# Fitting a minibinder to the edge of a bacterial domain

The binder covers an exposed strand near the target's N terminus, a second stretch beside it and a neighbouring tryptophan. This surface, a mix of backbone, hydrophobic patches and polar side chains, belongs to a gamma-butyrobetaine hydroxylase-like N-terminal domain-containing protein from Pseudomonadota.

Target sequence: MLHQPPQQIRLQADRQDLVLVYPDAEYTLPAEYLRVYSPSAEVRGHGHGQAKLQTGKAGISITDLQPAGNYALKITFSDGHDSGLYSWGYLYELASGYATMWPDYLRRLEAAGASREPTEQTLAIPKGKKCPH

Starting binder, 82 residues: SRLRRELEAILRRLRGRPPREARREMIRFFRERGLLKEYPEPPDGKPIFFVMLAEDVADLAREMREILGGNVYFIFFPRPQQ

Predicted starting complex, target first:
């Protein structure tokens, strides 16, 4: 796995796609995909349990990108989620694994009877209340 | 944009110069404009630099990387809505 940043990180105009340019490959990853696979504790959980299934994230965008030290990218999303630090290795894992991991996410949504589509509750960022995502 | 014009001008000026001098001048160019993030504790023994730019200069990235070398990385943002 790569421990180096991509040569370029480019947020596209609608802020819903992130382009990652590596020496021999270029990947375009939806912001939703990055959000639902966020490495944050709120998404990944602890122990041997499964990651918490993220729902209602269609249409999410990226509002900021900052290097976090020399080892990760901090991504801020339009729902206020900013607690995921994407190590350069994890970012490459997400990029190279998109063709497998995105359909796997869709299958998990279907199995749970859940949807990518936001509801009124998931479109708003609650003030003073913790969002489940 | 003004940045694009200045960048094109420095790229013309740096062509054909010794590689170490060209790199130093381009890093200074970004540092003086507040566009450079520097991390002096690198994972591979070299400093890591990130250059934070608007997307309207993304097409110059290959030439800039040829001058700057492999320890410089670019993050491009879309232009803000007016």
């Amino acid at each position: 796995m790569l421990h180096q940043p991509p040569q370029q990180i480019r947020l596209q105009a609608d802020r819903q796609d992130l382009v990652l340019v590596y020496p021999d490959a270029e990947y375009t990853l939806p912001a939703e995909y990055l959000r639902v696979y966020s490495p944050s504790a709120e998404v990944r959980g602890h122990g041997h349990g499964q990651a918490k299934l993220q729902t209602g994230k269609a249409g999410i965008s990226i509002t900021d990108l900052q290097p976090a030290g020399n080892y990760a990218l901090k991504i801020t999303f339009s729902d206020g989620h900013d607690s995921g630090l994407y190590s350069w290795g994890y970012l490459y894992e997400l990029a190279s694994g998109y063709a497998t991991m995105w359909p796997d996410y869709l299958r998990r949504l279907e199995a749970a009877g859940a949807s990518r589509e936001p509801t009124e509750q998931t479109l708003a960022i609650p003030k003073g209340k913790k969002c489940p995502h | 944009s003004r940045l694009r014009r200045e960048l094109e001008a420095i790229l013309r000026r740096l062509r054909g110069r010794p590689p170490r001098e060209a790199r130093r001048e381009m890093i200074r160019f970004f540092r003086e404009r507040g566009l450079l993030k520097e991390y002096p504790e690198p994972p591979d023994g070299k400093p890591i630099f990130f250059v934070m730019l608007a997307e309207d200069v993304a097409d110059l990235a290959r030439e800039m990387r040829e001058i700057l070398g492999g320890n410089v990385y670019f993050i491009f943002f879309p232009r803000p809505q007016q």

The binder's second strand, around Tyr73 to Phe77, pairs with target Gln7 to Leu11, while its first strand and a loop cover target Pro67. All structures and binding outcomes here are computed, with no measurements behind them.

Each round mutates the running best, initially the starting binder, and mutations carry forward only where stated. Residues are the binder's unless marked as the target's.

## Round 1: serine in place of Ala58, aspartate in place of Phe74

Is it true that predicted binding is unaffected?

Prediction: No, it drops. Asp74 keeps the backbone hydrogen bonds to target Gln7 and Ile9 and still contacts target Gln8. Ser58, in the third helix, only grazes the target. These contacts leave the drop unexplained.

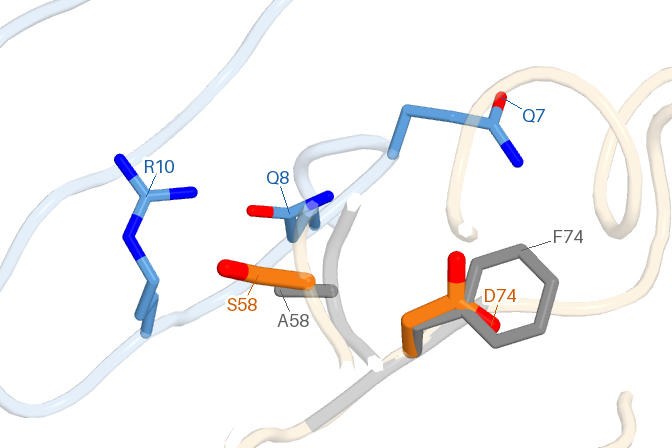
The Asp74 and Ser58 mutations appear near target Gln7, Gln8 and Arg10, with old side chains gray, new ones orange and target residues blue. Each close-up shows one of several predicted models, with close polar atoms joined by dashes; the text goes by what most predictions agree on, which may be fewer bonds.

## Round 2: glutamate in place of Lys37, leucine in place of Phe50

Is this variant predicted to bind more tightly or more loosely than the running best?

Prediction: Much more loosely. Loop residue Lys37 hydrogen-bonds to target Gln66, whereas glutamate makes no lasting contact. On the first strand, Phe50 spans target Pro5, Pro67 and Trp88, but the smaller leucine reaches only the middle one. Either loss could matter.

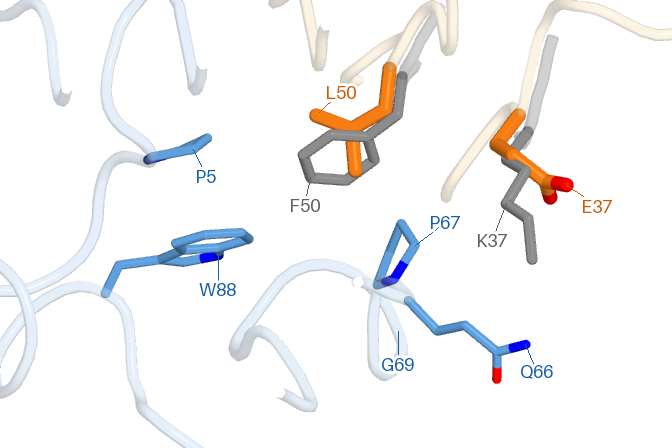
The Leu50 and Glu37 mutations are shown with target Pro5, Gln66, Pro67 and Trp88.

## Round 3: leucine in place of Phe50, glutamate in place of Tyr73

Are these mutations favourable or unfavourable for predicted binding?

Prediction: Strongly unfavourable, with no reliable binding arrangement emerging. Tyr73 normally hydrogen-bonds to target Gln4 and lies against target Pro5, Pro6 and Gln7. Removing both rings and adding a charge probably suits this proline-rich patch poorly.

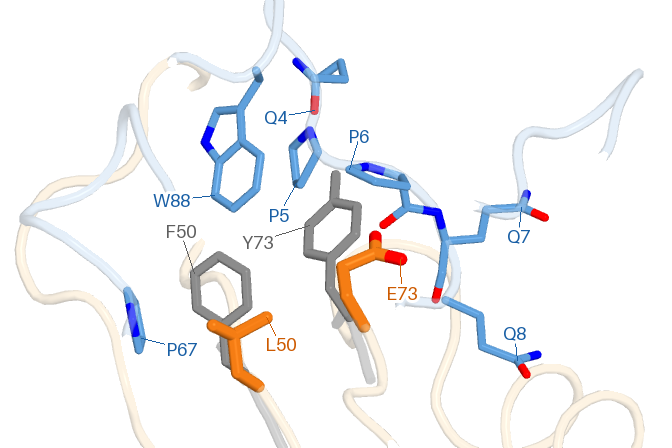
The Glu73 and Leu50 mutations are shown with target Pro5, Pro6, Pro67 and Trp88.

## Round 4: glutamate in place of Lys37, glycine in place of Tyr39, alanine in place of Arg65

Would predicted binding stay the same?

Prediction: No, it falls. All three positions lose contact: Lys37 with target Gln66 and Pro67, its loop neighbour Tyr39 with target Pro67, Gly69 and Asn70, and helical Arg65 with target Gln7. Their shares cannot be separated.

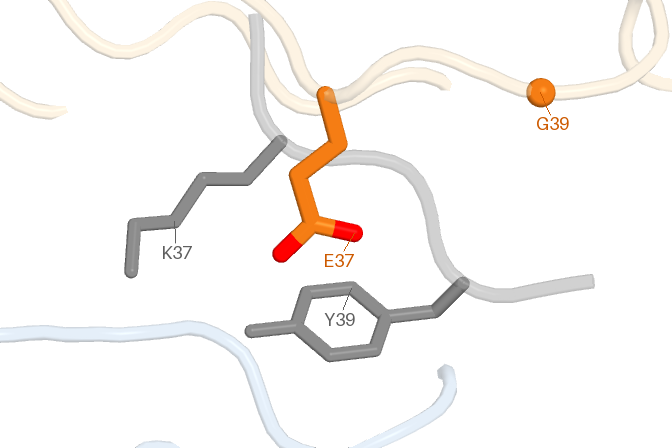
The Gly39 and Glu37 mutations appear with the old binder overlaid on the new pose and no target residue near enough to draw.

## Round 5: leucine in place of Tyr39, methionine in place of Lys46

Does the modelled grip tighten or loosen?

Prediction: Neither; it is about the same. Leucine gives up the tyrosine's contacts, including a hydrogen bond to the backbone of target Pro67, and Lys37 also lets go. Perhaps in compensation, loop residues Met46 and Pro47 meet target Asn70, and Phe49 meets target Pro5 and Pro67.

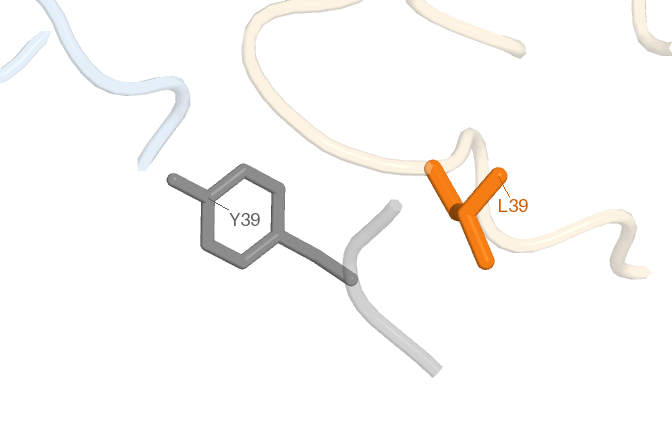
Leucine in place of Tyr39 appears with the old binder overlaid on the new pose and no target residue within drawing range.

## Round 6: aspartate in place of Glu55, asparagine in place of Arg65, arginine in place of Ile75

Do these mutations help or hinder predicted binding?

Prediction: They hinder it greatly, leaving no dependable pose. Ile75 normally sits against target Ile9, Leu65 and Pro67, a hydrophobic site ill suited to a charge. Arginine there is the likeliest cause, though Glu55, a loop residue skimming the target, and Arg65 also change.

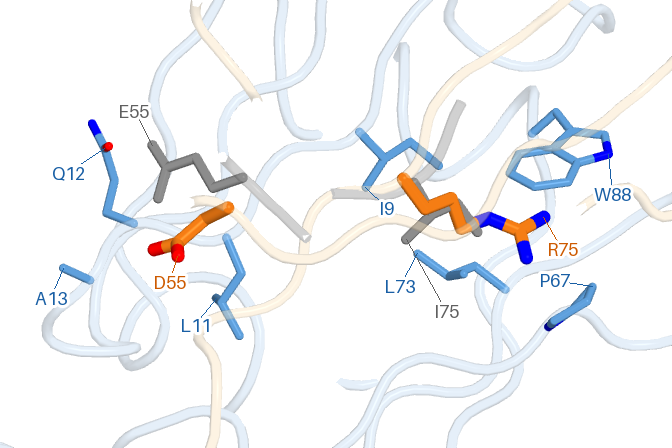
The Arg75 and Asp55 mutations are shown with target Ile9, Leu11, Ala13 and Pro67.

## Round 7: lysine in place of Arg65, arginine in place of Phe74, valine in place of Pro78

Is it true that predicted binding is unchanged?

Prediction: No, it drops sharply, and the complex cannot be modelled with confidence. The original residues touch target Gln7, Gln8 and, for Pro78, target Leu11 to Ala13 and Arg15. Losing an aromatic ring and a rigid proline might unsettle the pairing strand.

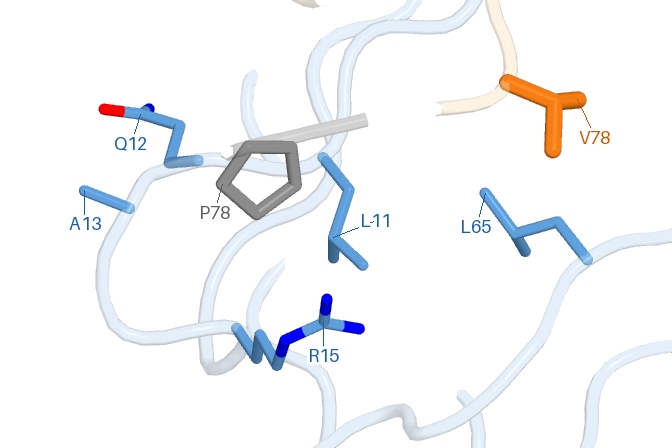
Valine in place of Pro78, overlaid on the earlier pose, is shown with target Leu11, Ala13 and Arg15.

## Round 8: proline in place of Lys37, alanine in place of Arg65, aspartate in place of Phe77

Should we expect tighter or looser binding?

Prediction: Far looser. Asp77 gains a salt bridge to target Arg15, but gives up packing against target Leu65 and approaches the like-charged target Asp64. Pro37 loses the hydrogen bond to target Gln66, and Ala65 makes no contact. The new ion pair apparently cannot cover these costs.

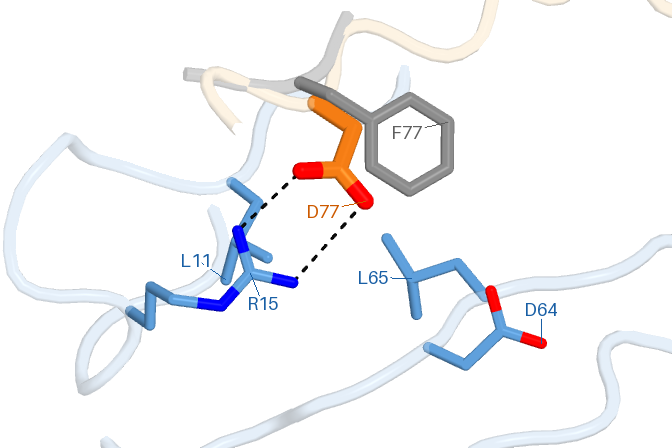
Aspartate in place of Phe77 is shown with target Arg15, Asp64 and Leu65.

## Round 9: phenylalanine in place of Lys37, valine in place of Ile75

Is this pair favourable or unfavourable for predicted binding?

Prediction: Very unfavourable. Phenylalanine only brushes target Gln66 and cannot hydrogen-bond to it. The shorter valine keeps target Ile9 and Leu65 but misses target Pro67, and Tyr39 loses its hydrogen bond there. This round alone cannot divide the blame.

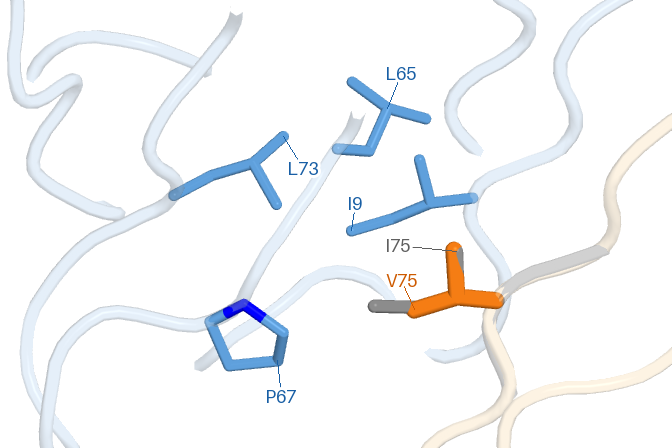
Valine in place of Ile75 is shown with target Ile9, Leu65 and Pro67.

## Round 10: leucine in place of Tyr39, isoleucine in place of Met52, leucine in place of Phe77

Would these leave predicted binding unaffected?

Prediction: No, it rises, and all three carry forward into a new running best. Leu77 touches target Leu11 as well as Leu65, a good hydrophobic match. Leu39 and first-strand Ile52 lose contact with target Pro67, while Lys37 switches to a salt bridge with target Asp64. The gain may reflect this whole rearrangement.

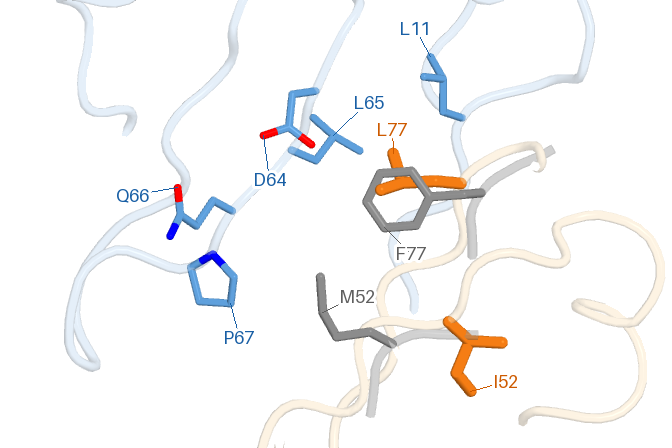
The Leu77 and Ile52 mutations are shown with target Leu11, Leu65 and Pro67.

## Round 11: asparagine in place of Glu38, leucine in place of Phe49, histidine in place of Phe76

Is predicted binding tighter or looser than for the running best?

Prediction: Much looser. Phe49, on the first strand, covers target Pro5, Pro67 and Trp88; leucine holds none of them. Asn38 loses a faint loop contact. His76 keeps the strand pairing and adds a hydrogen bond to target Gln8, so lost packing seems the likelier cause.

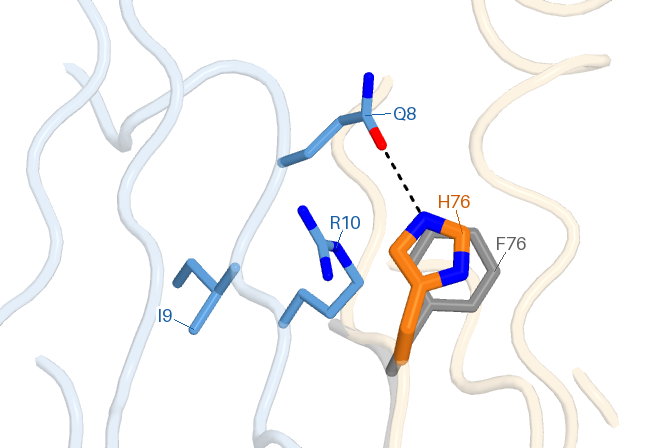
Histidine in place of Phe76 is shown with target Gln8, Ile9 and Arg10.

## Round 12: tyrosine in place of Lys46, lysine in place of Ala58, phenylalanine in place of Leu77

Does predicted binding benefit or suffer?

Prediction: Neither; the set looks neutral. Tyr46 adds target Gly69 to its contact with target Asn70, while Lys58 loses a backbone hydrogen bond to target Gln8. Phe77 keeps both target leucines, suggesting that either hydrophobic residue serves here.

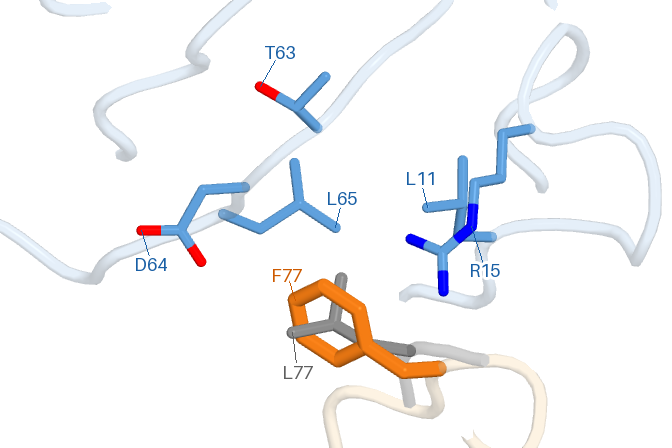
Phenylalanine in place of Leu77 is shown with target Leu11, Asp64 and Leu65.

## Round 13: histidine in place of Tyr73, valine in place of Ile75

Is it true that predicted binding holds steady?

Prediction: Yes, essentially. Histidine keeps a ring against target Pro5 and Gln7, though it misses target Pro6. Valine again falls short of target Pro67. Its tolerance here points toward Phe37 as the trouble in round 9, although the surrounding design differs.

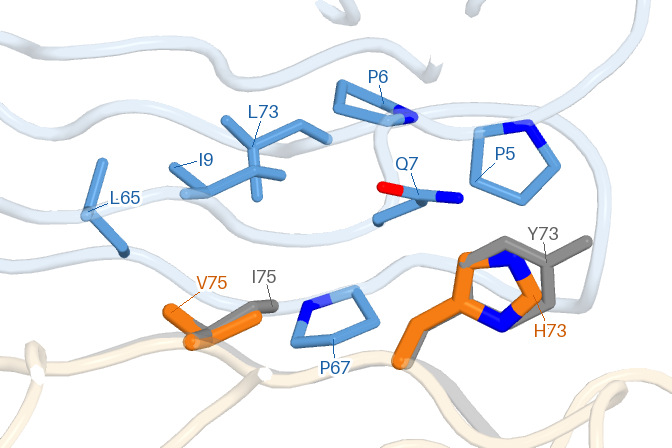
The His73 and Val75 mutations are shown with target Pro5, Gln7, Ile9 and Leu65.

## Round 14: tyrosine in place of Lys37, glutamine in place of Glu55, isoleucine in place of Pro78

Is this variant expected to bind more tightly or more loosely?

Prediction: Far more loosely. Tyr37 trades the salt bridge to target Asp64 for a hydrogen bond. Gln55 exchanges packing on target Arg10 and Ala13 for a hydrogen bond to the backbone of target Leu11, a residue Ile78 no longer touches. Lost charge and lost packing may both contribute.

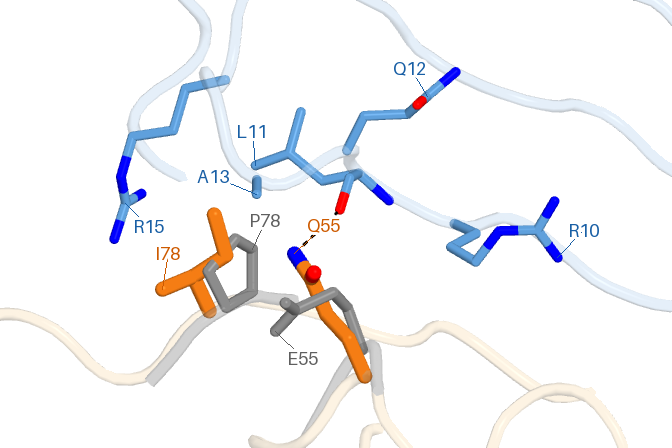
The Ile78 and Gln55 mutations are shown with target Arg10, Leu11, Ala13 and Arg15.

## Round 15: isoleucine in place of Val51, glutamine in place of Glu55, asparagine in place of Ile75

Are these favourable or unfavourable for modelled binding?

Prediction: Strongly unfavourable, with no trustworthy pose. As in round 6, a polar group replaces the isoleucine facing target Ile9 and Leu65, a plausible cause. However, both rounds also alter Glu55, and this one enlarges first-strand Val51, which touches target Pro67.

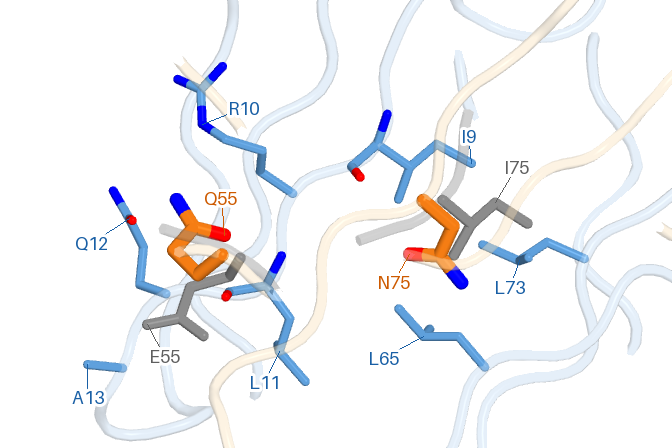
The Asn75 and Gln55 mutations are shown with target Ile9, Arg10, Ala13 and Leu65.

## Round 16: alanine in place of Lys46, proline in place of Phe49

Would predicted binding be unaffected?

Prediction: No, it rises, and this pair enters the running best. Ala46 still touches target Asn70. Pro49 keeps only target Pro67, but Pro47 moves onto target Pro5, Leu39 reaches target Pro67, and Lys37 adds a hydrogen bond to the backbone of target Leu65. Proline may brace this region as leucine in round 11 cannot, though neither mutation is tested alone.

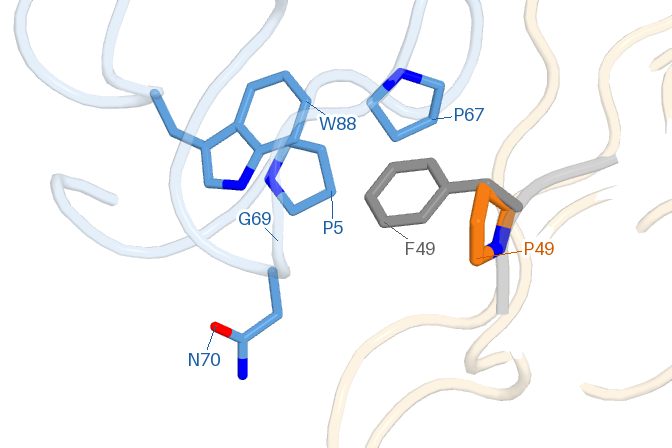
Proline in place of Phe49 is shown with target Pro5, Pro67 and Trp88.

## Round 17: aspartate in place of Glu55, tryptophan in place of Tyr73, glutamine in place of Arg79

Does the predicted hold become tighter or looser?

Prediction: Much looser. The shorter Asp55 leaves target Ala13, and loop residue Gln79 loses the backbone hydrogen bond to target Arg15. Trp73 gains target Pro6 but loses target Trp88. Phe50 picks up contacts, yet Lys37's salt bridge breaks, suggesting a wider shift.

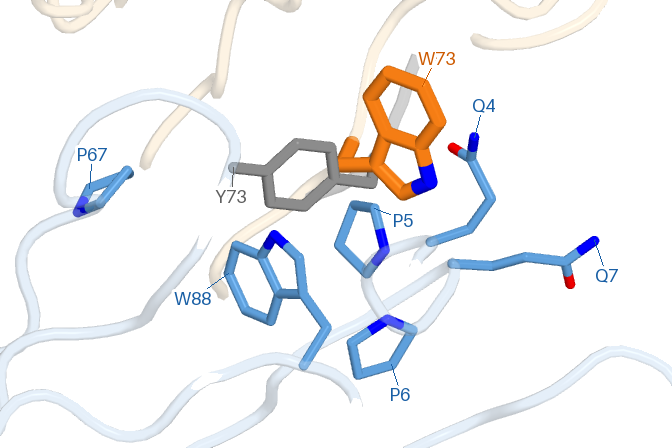
Tryptophan in place of Tyr73 is shown with target Pro5, Pro6, Gln7 and Trp88.

## Round 18: arginine in place of Glu8, arginine in place of Lys37

Are these helpful or harmful to predicted binding?

Prediction: Neither; they look neutral. Position 8, in the first helix, stays clear of the target. Arg37 loses the hydrogen bond to target Gln66 but keeps the one to target Leu65 and the salt bridge to target Asp64, so positive charge seems to suffice.

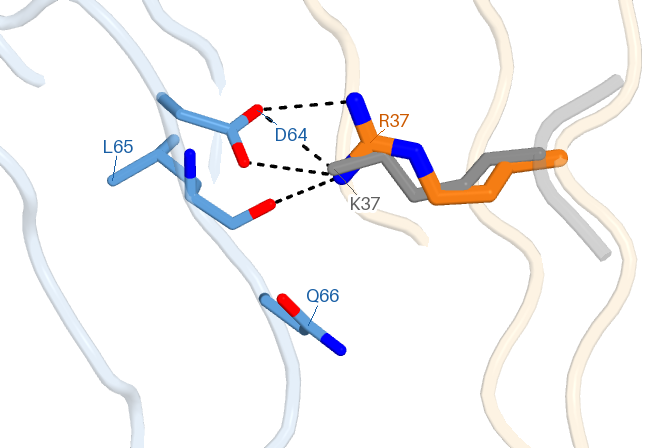
Arginine in place of Lys37 is shown with target Asp64, Leu65 and Gln66.

## Round 19: alanine in place of Leu39, tyrosine in place of Phe76

Is it true that these leave predicted binding unaffected?

Prediction: Yes, essentially. Alanine still reaches target Pro67. Tyrosine, like phenylalanine, rests against target Gln8 and Arg10 and pairs with the backbone of target Ile9 and Leu11, so this polar surface apparently accommodates its hydroxyl.

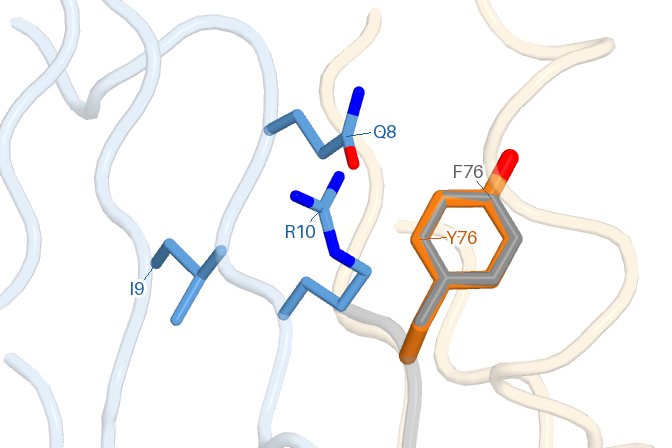
Tyrosine in place of Phe76 is shown with target Gln8, Ile9 and Arg10.

## What the target wants

The overall best comes from round 16 and carries Leu39, Ala46, Pro49, Ile52 and Leu77. Its interface is confidently modelled, and it is predicted to bind far better than the starting binder.

Final sequence: SRLRRELEAILRRLRGRPPREARREMIRFFRERGLLKELPEPPDGAPIPFVILAEDVADLAREMREILGGNVYFIFLPRPQQ

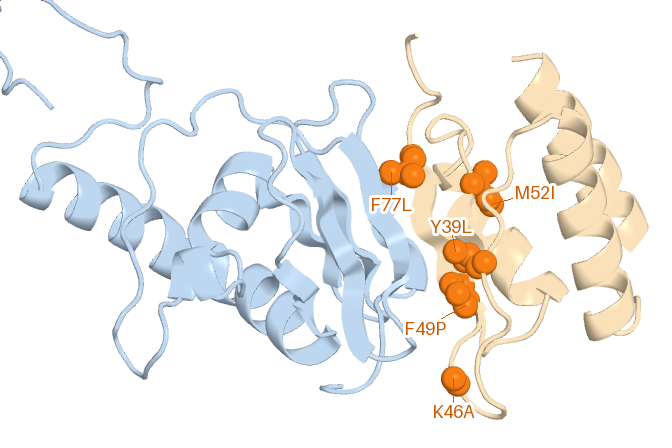
The final complex shows the target in pale blue, the binder in pale orange and the mutated side chains as orange spheres.

The predictions favor a strand paired with target Gln7 to Leu11 through the backbones of Phe74 and Phe76. Along it, they favor tyrosine or histidine at 73 against target Pro5, isoleucine or valine at 75 against target Ile9 and Leu65, phenylalanine or tyrosine at 76, and leucine or phenylalanine at 77 against target Leu11 and Leu65. Lysine or arginine at 37 complements target Asp64, while compact residues such as Pro49 and Val51 cover target Pro67.

They disfavor charged or polar side chains at 75, charge at 74, aspartate at 77 and loss of the positive charge at 37. Every variant replacing Phe50, Glu55, Arg65 or Pro78 also fares worse. Because mutations always come in groups, these are leanings rather than isolated effects.